The target is a dinitrogenase iron-molybdenum cofactor biosynthesis protein from Spirochaetota, or possibly one domain of it: MKTAIPTNDKISISNVFGRAEYFAIFDESGIVEILDNRENAKLPGGAGINTAQALIKNEVNRIITIDFGPKAKDTIKDRNIEVIMVKEEKTINDLIKQYK

The starting binder is a nanobody: QVQLVESGGGSVQAGGSLRLSCAASGTTISNYNMGWFRQAPGKEREGVAALFTSDGSTYYADSVKGRFTVSLDNAKNTVYLQMNSLKPEDTALYYCAAINASEGKISLRGEYDYWGQGTQVTVSA

Co-folded model of the target and the binder:
Amino acid sequence: MKTAIPTNDKISISNVFGRAEYFAIFDESGIVEILDNRENAKLPGGAGINTAQALIKNEVNRIITIDFGPKAKDTIKDRNIEVIMVKEEKTINDLIKQYK
Amino acid sequence: QVQLVESGGGSVQAGGSLRLSCAASGTTISNYNMGWFRQAPGKEREGVAALFTSDGSTYYADSVKGRFTVSLDNAKNTVYLQMNSLKPEDTALYYCAAINASEGKISLRGEYDYWGQGTQVTVSA
């Protein structure tokens, strides 16, 4: 199971989804990839859609995020991708421990 | 044809330092994101460090964080791994690897297109 967490610093979860600079992707053994999302993050529009499409392309099954907009939700709606909403900033390592 | 050649391996006592080089030929290294991997006898290959060549942004395995540093010299078409405070458990064959920068990612899991032959690092107690 691949889980993606938006991050700007590779240490803490970002407050934003589509305009996050990176995604940390983890599985049962820990972080497996860092995805560079900066080209999507800079888009004048459609950042959420393009970010969601990038996660689909990278075979992500679960997203842990503080924010998740309606266009990103629509983009993944038929893809069997779980979205876990969290309320506050946490470290990526704490989230991995909780959800791995 | 892309080729990667590692160098700088050798023997050192625990607490010592080594600097590995990975020289690229057949391409400009900035067209790729780079990773460093290692494999000890009887163990699976593991990623230790990786680099986005576009801005020098890095990611490190927890086991080497604070001790190893990746850097890039575009003029020499070479990526480096500075290894400090070496431990016997760092003993391994070290490889560099490259993935097309257009993939937009770095990985510690070895999904890279090009690999070097490796350079041996041996750390004695």

The site centres on a target strand running from Val32 to Asp36. The binder's CDR3 lies along it, with Gly104, Ile106 and Leu108 making backbone hydrogen bonds to the target's Asp36, Ile34 and Val32. Binder Lys105 and Arg109 form salt bridges with target Glu33 and Asp27. Alongside, CDR2 covers the target's Tyr22, Ile31 and Ile34 and reaches its Lys10 and Arg38.

All structures and binding outcomes here come from computer models, not measurements. Numbering is sequential along each chain, without an antibody scheme. Each variant substitutes binder residues in the parent, the best design up to that point.

## Variant 1: Leu108 to Met

Leu108, in CDR3, touches the target through a backbone hydrogen bond to Val32. With Met here, predicted binding is much tighter, and this variant becomes the parent.

Met108 keeps the bond and adds packing on target Ile31, perhaps because its flexible, unbranched chain settles where Leu does not. Binder Arg109 gains a hydrogen bond to the Ile31 backbone, and framework Asp62 gains one to target Asn93.

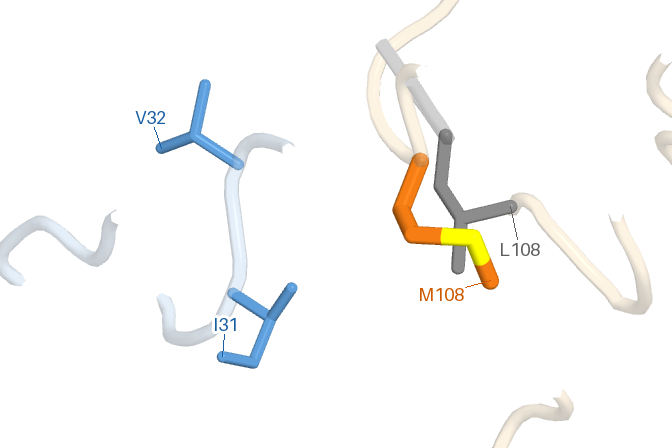
Leu108 to Met beside target Ile31 and Val32, with the old side chain gray, the new one orange and target residues blue. These views use one predicted model apiece and draw its polar contacts as dashes; the description keeps to bonds found in a majority of the models.

## Variant 2: Ser107 to Pro

Ser107 only grazes the target's Val32 and Glu33 in the parent. Pro makes for a much worse predicted binder and is not kept.

No reliable pose emerges. Pro restricts the backbone between two strand-pairing residues, which may be awkward in this parent, but the contacts do not establish a cause.

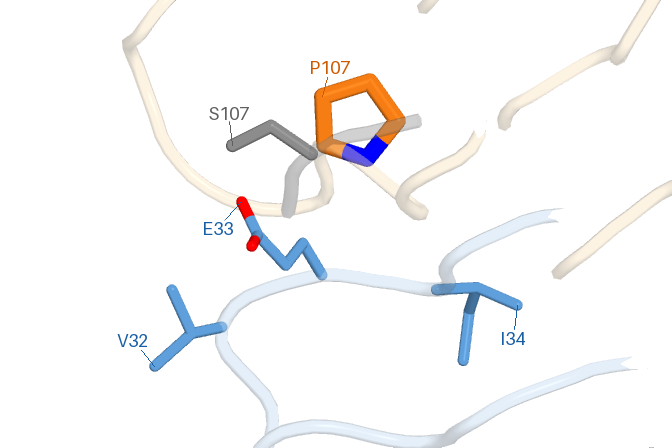
Ser107 to Pro, overlaid on the parent's pose, near target Val32, Glu33 and Ile34.

## Variant 3: Asp55 to Gly, Ser57 to Gly, Tyr59 to Arg

In CDR2, Asp55 forms a salt bridge with target Arg38, Ser57 hydrogen-bonds to Lys10 and Tyr22, and Tyr59 packs on Lys10, Ile31 and Ile34. Set against the parent, the variant is predicted to be far weaker and is dropped.

Its placement is uncertain. Replacing an aromatic ring with a positive charge beside target Lys10 could be costly, though the three substitutions cannot be separated.

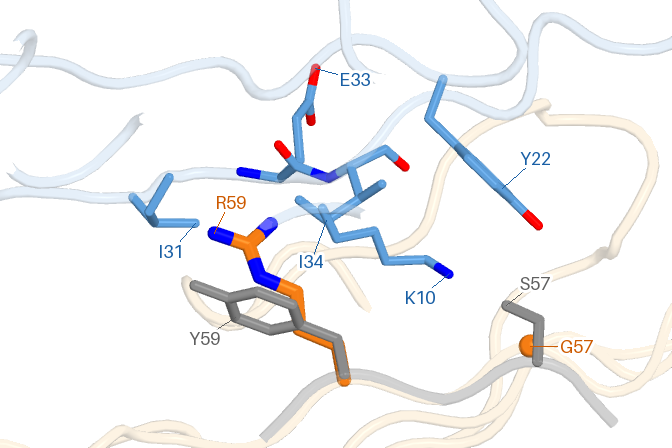
Tyr59 to Arg and Ser57 to Gly, overlaid on the parent's pose, near target Lys10, Tyr22, Ile31 and Ile34.

## Variant 4: Gly104 to Arg

Gly104 contributes a backbone hydrogen bond to target Asp36. In the modelled complex, the Arg variant binds more favorably and becomes the parent.

Arg104 retains that bond, packs on target Glu39 and forms a salt bridge with it. The gain probably comes from reaching an acidic helix residue that Gly cannot touch.

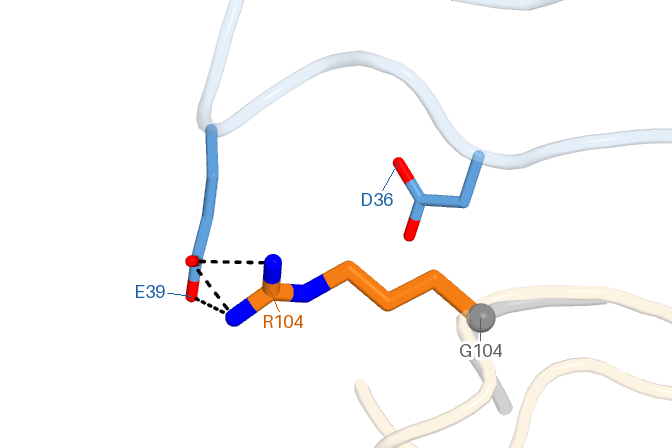
Gly104 to Arg beside target Asp36 and Glu39.

## Variant 5: Tyr59 to Asp, Ser107 to Asp, Arg109 to Asn

Tyr59 rests on the target's Lys10, Ile31 and Ile34, while Ser107 brushes Val32 and Glu33. Arg109 pairs with target Asp27, packs on Val32 and hydrogen-bonds to the Gly30 and Ile31 backbone. Predicted binding is much looser, so the parent stands.

The model finds no dependable pose. Together, these substitutions remove a ring and a salt bridge and add negative charge near an acidic surface, any of which could hurt.

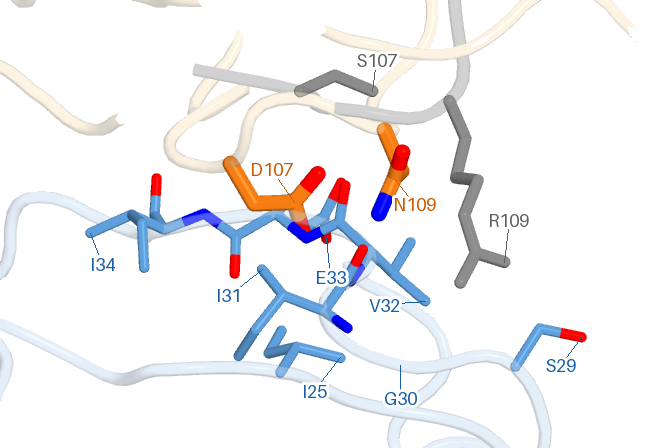
Arg109 to Asn and Ser107 to Asp, overlaid on the parent's pose, near target Ser29 through Ile34.

## Variant 6: Thr58 to Ala, Ser107 to Pro

Both residues make only glancing contact, Thr58 with target Lys10 and Ser107 with Val32 and Glu33. The pair makes for a better predicted binder, and both substitutions carry forward.

The new side chains remain peripheral, and binder Arg109 loses its hydrogen bond to target Gly30, so contacts do not explain the gain. Pro107 fared badly in variant 2, without Ala58 or Arg104. Its effect seems to depend on context.

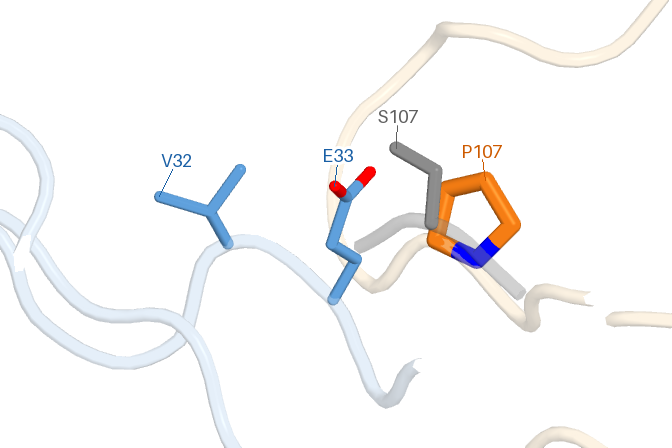
Ser107 to Pro beside target Val32 and Glu33.

## Variant 7: Asn100 to Asp

Asn100, in CDR3, has no persistent contact with the target. Compared with the parent, the Asp variant is predicted to be far weaker and is discarded.

Asp100 makes no steady contact either, but binder Arg109 stops packing on target Val32. The added charge may disturb the loop or repel the acidic site from a distance.

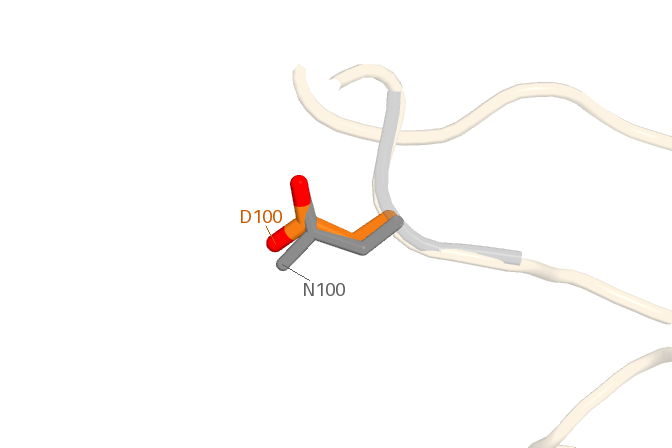
Asn100 to Asp, with the parent overlaid on the new pose and no target residue close enough to draw.

## Variant 8: Phe52 to Met, Met108 to Trp

Phe52 packs on the target's Tyr22, Ile34 and Asp36. Met108 packs on Ile31 and pairs with the Val32 backbone. In the model, this variant binds much less favorably and is not kept.

Trp108 preserves its position's contacts, but Met52 and binder Ile106 both lose their packing on target Ile34. New hydrogen bonds, from binder Ser54 to target Arg38 and binder Asp55 to target Tyr22, do not compensate. Poorer burial of Ile34 is a plausible cause, although either substitution could be responsible.

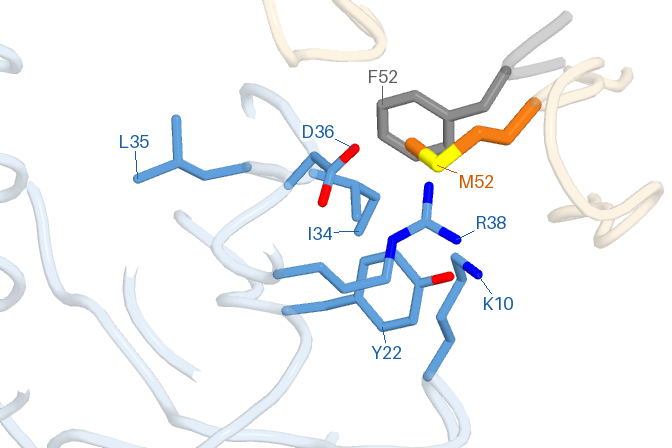
Phe52 to Met near target Tyr22, Ile34 and Asp36.

## Variant 9: Tyr59 to Trp

Tyr59 lies against the target's Lys10, Ile31 and Ile34. With Trp, binding is expected to be much looser, and Tyr stays.

Trp59 touches the same residues, while binder Arg109 loses its packing on target Val32. The larger ring may shift the interface, but so small a change in contacts hardly explains the size of the loss.

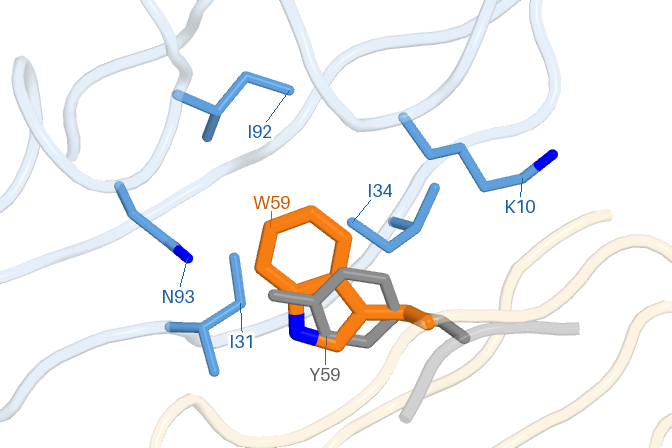
Tyr59 to Trp near target Lys10, Ile31 and Ile34.

## Variant 10: Tyr59 to Phe, Arg104 to Leu

Tyr59 covers target Lys10, Ile31 and Ile34, and Arg104 engages the Asp36 backbone and Glu39. These substitutions make for a much worse predicted binder and are dropped.

No convincing pose results. Leu cannot form the salt bridge to Glu39 and Phe lacks Tyr's hydroxyl, but this pairing does not show what each costs.

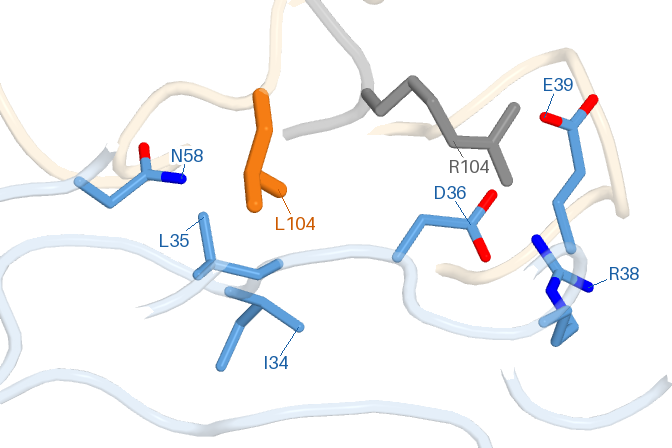
Arg104 to Leu, overlaid on the parent's pose, near target Asp36, Arg38 and Glu39.

## Variant 11: Asp55 to Glu, Arg104 to Ser, Arg109 to Lys

The three residues form salt bridges with the target's Arg38, Glu39 and Asp27, respectively. Next to the parent, the variant is a far weaker binder by prediction and goes no further.

The complex is not modelled reliably. Ser104 gives up a charge, while Glu55 and Lys109 keep theirs with altered reach, so both charge and geometry may contribute.

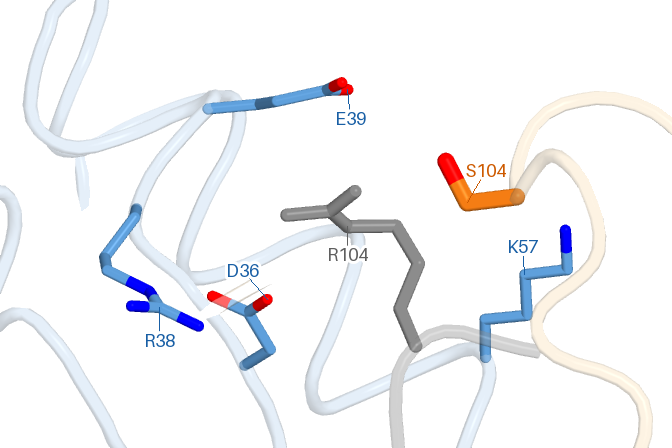
Arg104 to Ser, overlaid on the parent's pose, near target Asp36, Arg38 and Glu39.

## Variant 12: Arg104 to Leu

Arg104 bonds to the backbone of target Asp36 and meets Glu39 through packing and charge. In the computed complex, the Leu variant binds much less favorably, so Arg remains.

Again the pose is uncertain. A branched, nonpolar side chain seems ill-suited to this charged patch. Leu104 alone could account for variant 10, leaving the effect of Phe59 unknown.

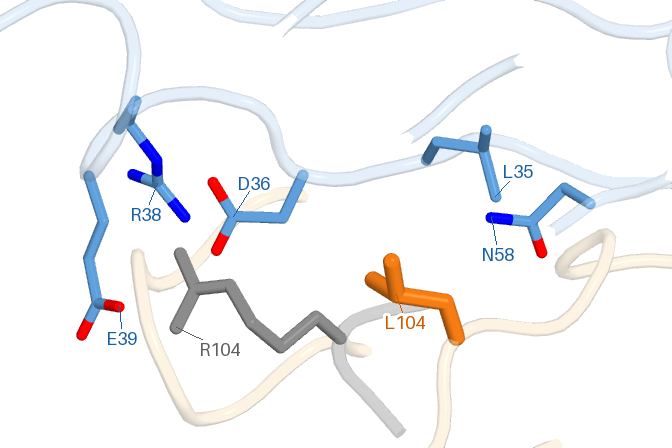
Arg104 to Leu, overlaid on the parent's pose, near target Leu35, Asp36, Glu39 and Asn58.

## Variant 13: Phe52 to Tyr, Arg104 to Tyr

Phe52 sits on the target's Tyr22, Ile34 and Asp36, while Arg104 holds Asp36 and Glu39. Predicted binding is much looser, and neither substitution is kept.

No trustworthy pose is found. Losing the positive charge at 104 fits the earlier results, though an added hydroxyl at 52 may also crowd a packed position.

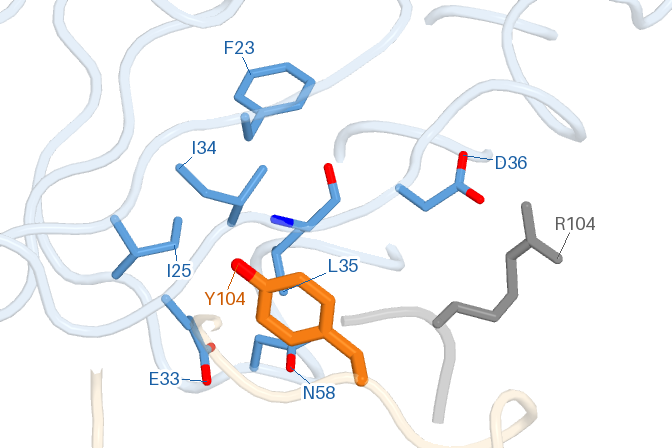
Arg104 to Tyr, overlaid on the parent's pose, near target Glu33 through Asp36 and Asn58.

## Variant 14: Ser54 to Arg, Asp55 to Phe, Ile106 to Ser

Ser54 skims target Arg38, and Asp55 forms a salt bridge with it. Ile106 packs on target Ile34 and pairs with its backbone. The combination makes for a much worse predicted binder and is set aside.

The model cannot place it confidently. Arg54 may repel target Arg38, Phe55 adds bulk nearby, and Ser106 offers little hydrophobic cover for Ile34.

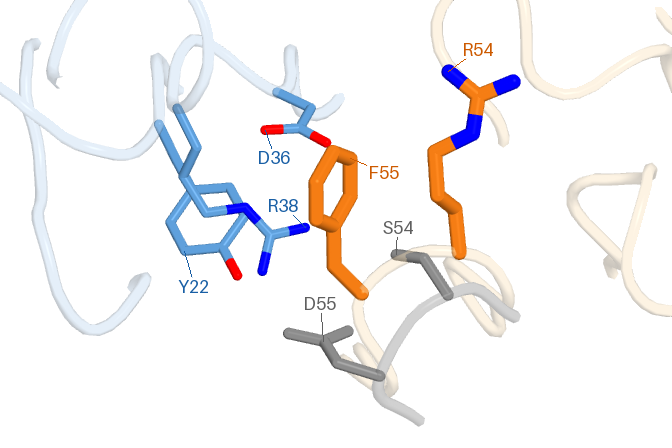
Asp55 to Phe and Ser54 to Arg, overlaid on the parent's pose, near target Tyr22, Asp36 and Arg38.

## Variant 15: Asp55 to Gly, Gly110 to Asp, Glu111 to Gly

Asp55 pairs with target Arg38, while Gly110 and Glu111 in CDR3 make no lasting contact. Set against the parent, this variant is predicted to be stronger and replaces it.

Gly55 gives up the salt bridge, and binder Ser57 loses its hydrogen bond to target Tyr22. In exchange, the backbone of binder Ser54 hydrogen-bonds to Arg38, and binder Lys105 gains packing on target Glu33 and a hydrogen bond to Asn58. Positions 110 and 111 stay off the target. The loops may settle better, but no single substitution can be credited.

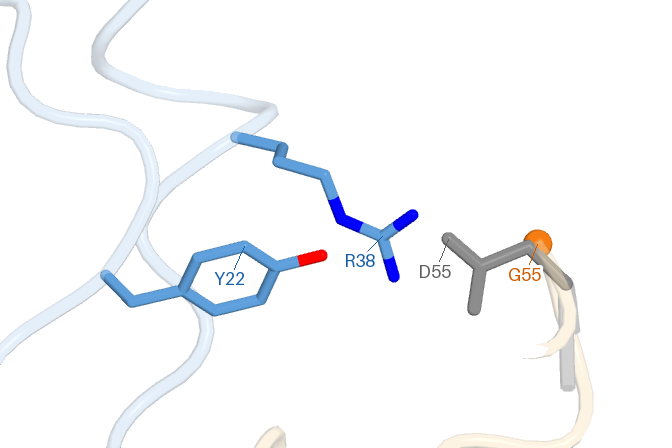
Asp55 to Gly near target Tyr22 and Arg38.

## Variant 16: Tyr59 to Trp, Pro107 to Leu, Arg109 to Lys

Tyr59 packs on target Lys10, Ile31 and Ile34, and Pro107 lightly touches Val32 and Glu33. Arg109 contacts the target's Asp27 and Ser29 through Val32. As modelled, the variant binds much less favorably and is dropped.

It yields no reliable pose. Trp59 was already unfavorable alone, and Lys probably cannot reproduce Arg's spread of hydrogen bonds. The role of Leu107 is unresolved.

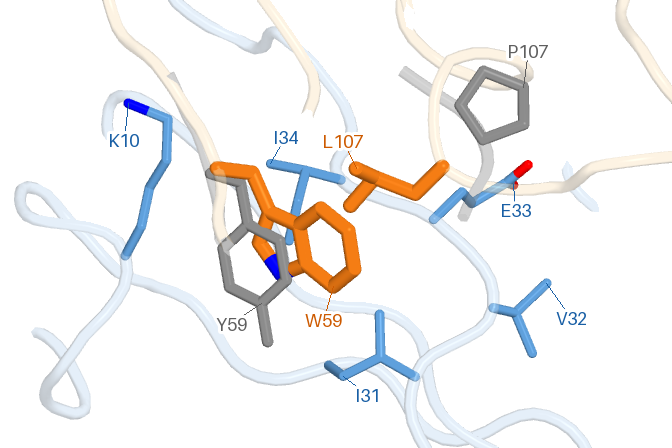
Tyr59 to Trp and Pro107 to Leu, overlaid on the parent's pose, near target Lys10 and Ile31 through Ile34.

## Variant 17: Ser57 to Asp, Tyr59 to Trp, Ile106 to Leu

Ser57 hydrogen-bonds to target Lys10, Tyr59 packs on Lys10, Ile31 and Ile34, and Ile106 meets Ile34 through backbone and side chain. Binding is expected to be looser, so the parent stays.

Asp57 forms a salt bridge with target Lys10 and both packs on and hydrogen-bonds to Tyr22. Trp59 additionally reaches target Thr7 and Ala24. However, Leu106 no longer packs on Ile34, and binder Phe52 loses contact with Lys10. The new contacts apparently do not offset a poorer central fit.

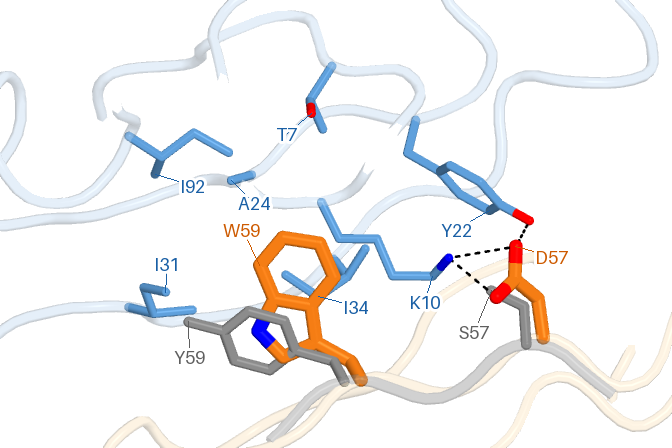
Tyr59 to Trp and Ser57 to Asp near target Thr7, Lys10, Tyr22, Ala24, Ile31 and Ile34.

## Variant 18: Arg109 to Leu

Arg109 forms a salt bridge with target Asp27, packs on Ser29 and Val32, and hydrogen-bonds to the Gly30 and Ile31 backbone. Leu makes for a much worse predicted binder and is not kept.

No dependable pose remains. Leu offers neither charge nor side-chain hydrogen bonds, suggesting that this target loop needs more than hydrophobic contact.

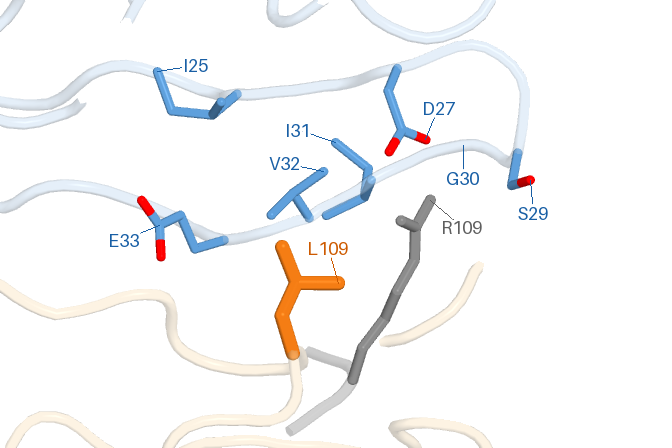
Arg109 to Leu, overlaid on the parent's pose, near target Asp27 and Ser29 through Val32.

## The resulting design

The best design overall is variant 15: QVQLVESGGGSVQAGGSLRLSCAASGTTISNYNMGWFRQAPGKEREGVAALFTSGGSAYYADSVKGRFTVSLDNAKNTVYLQMNSLKPEDTALYYCAAINASERKIPMRDGYDYWGQGTQVTVSA

It carries Asp55 to Gly, Thr58 to Ala, Gly104 to Arg, Ser107 to Pro, Leu108 to Met, Gly110 to Asp and Glu111 to Gly. Its interface is modelled with confidence, and its predicted binding is far better than the starting nanobody's.

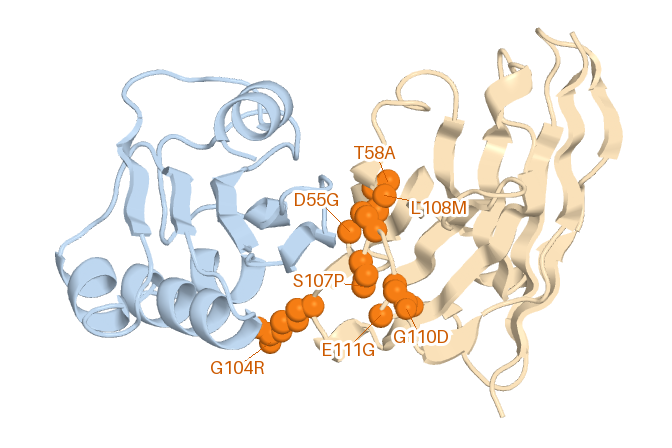
The final complex, with the target pale blue, the binder pale orange and side chains that differ from the start as orange spheres.

## What this target wants

The predictions favor a CDR3 whose positions 104, 106 and 108 pair with the backbone of target Asp36, Ile34 and Val32. Positive side chains suit the surrounding acids: Arg109 at target Asp27, Lys105 (never varied) at Glu33, and Arg104 at Glu39, although that last contact is packing rather than a salt bridge in the final model.

They also favor closely fitted hydrophobic cover, with binder Met108 on target Ile31 and binder Phe52, Tyr59 and Ile106 around target Ile34. Small residues at binder positions 54, 55 and 57 suit the edge by target Arg38 and Lys10, where the Arg38 salt bridge appears dispensable.

The models argue against Leu at 104 or 109, Trp at 59 and Asp at 100, each unfavorable alone, and against combinations that loosen packing on target Ile34. Pro107 and Gly55 are supported only alongside the substitutions that accompany them in the final design.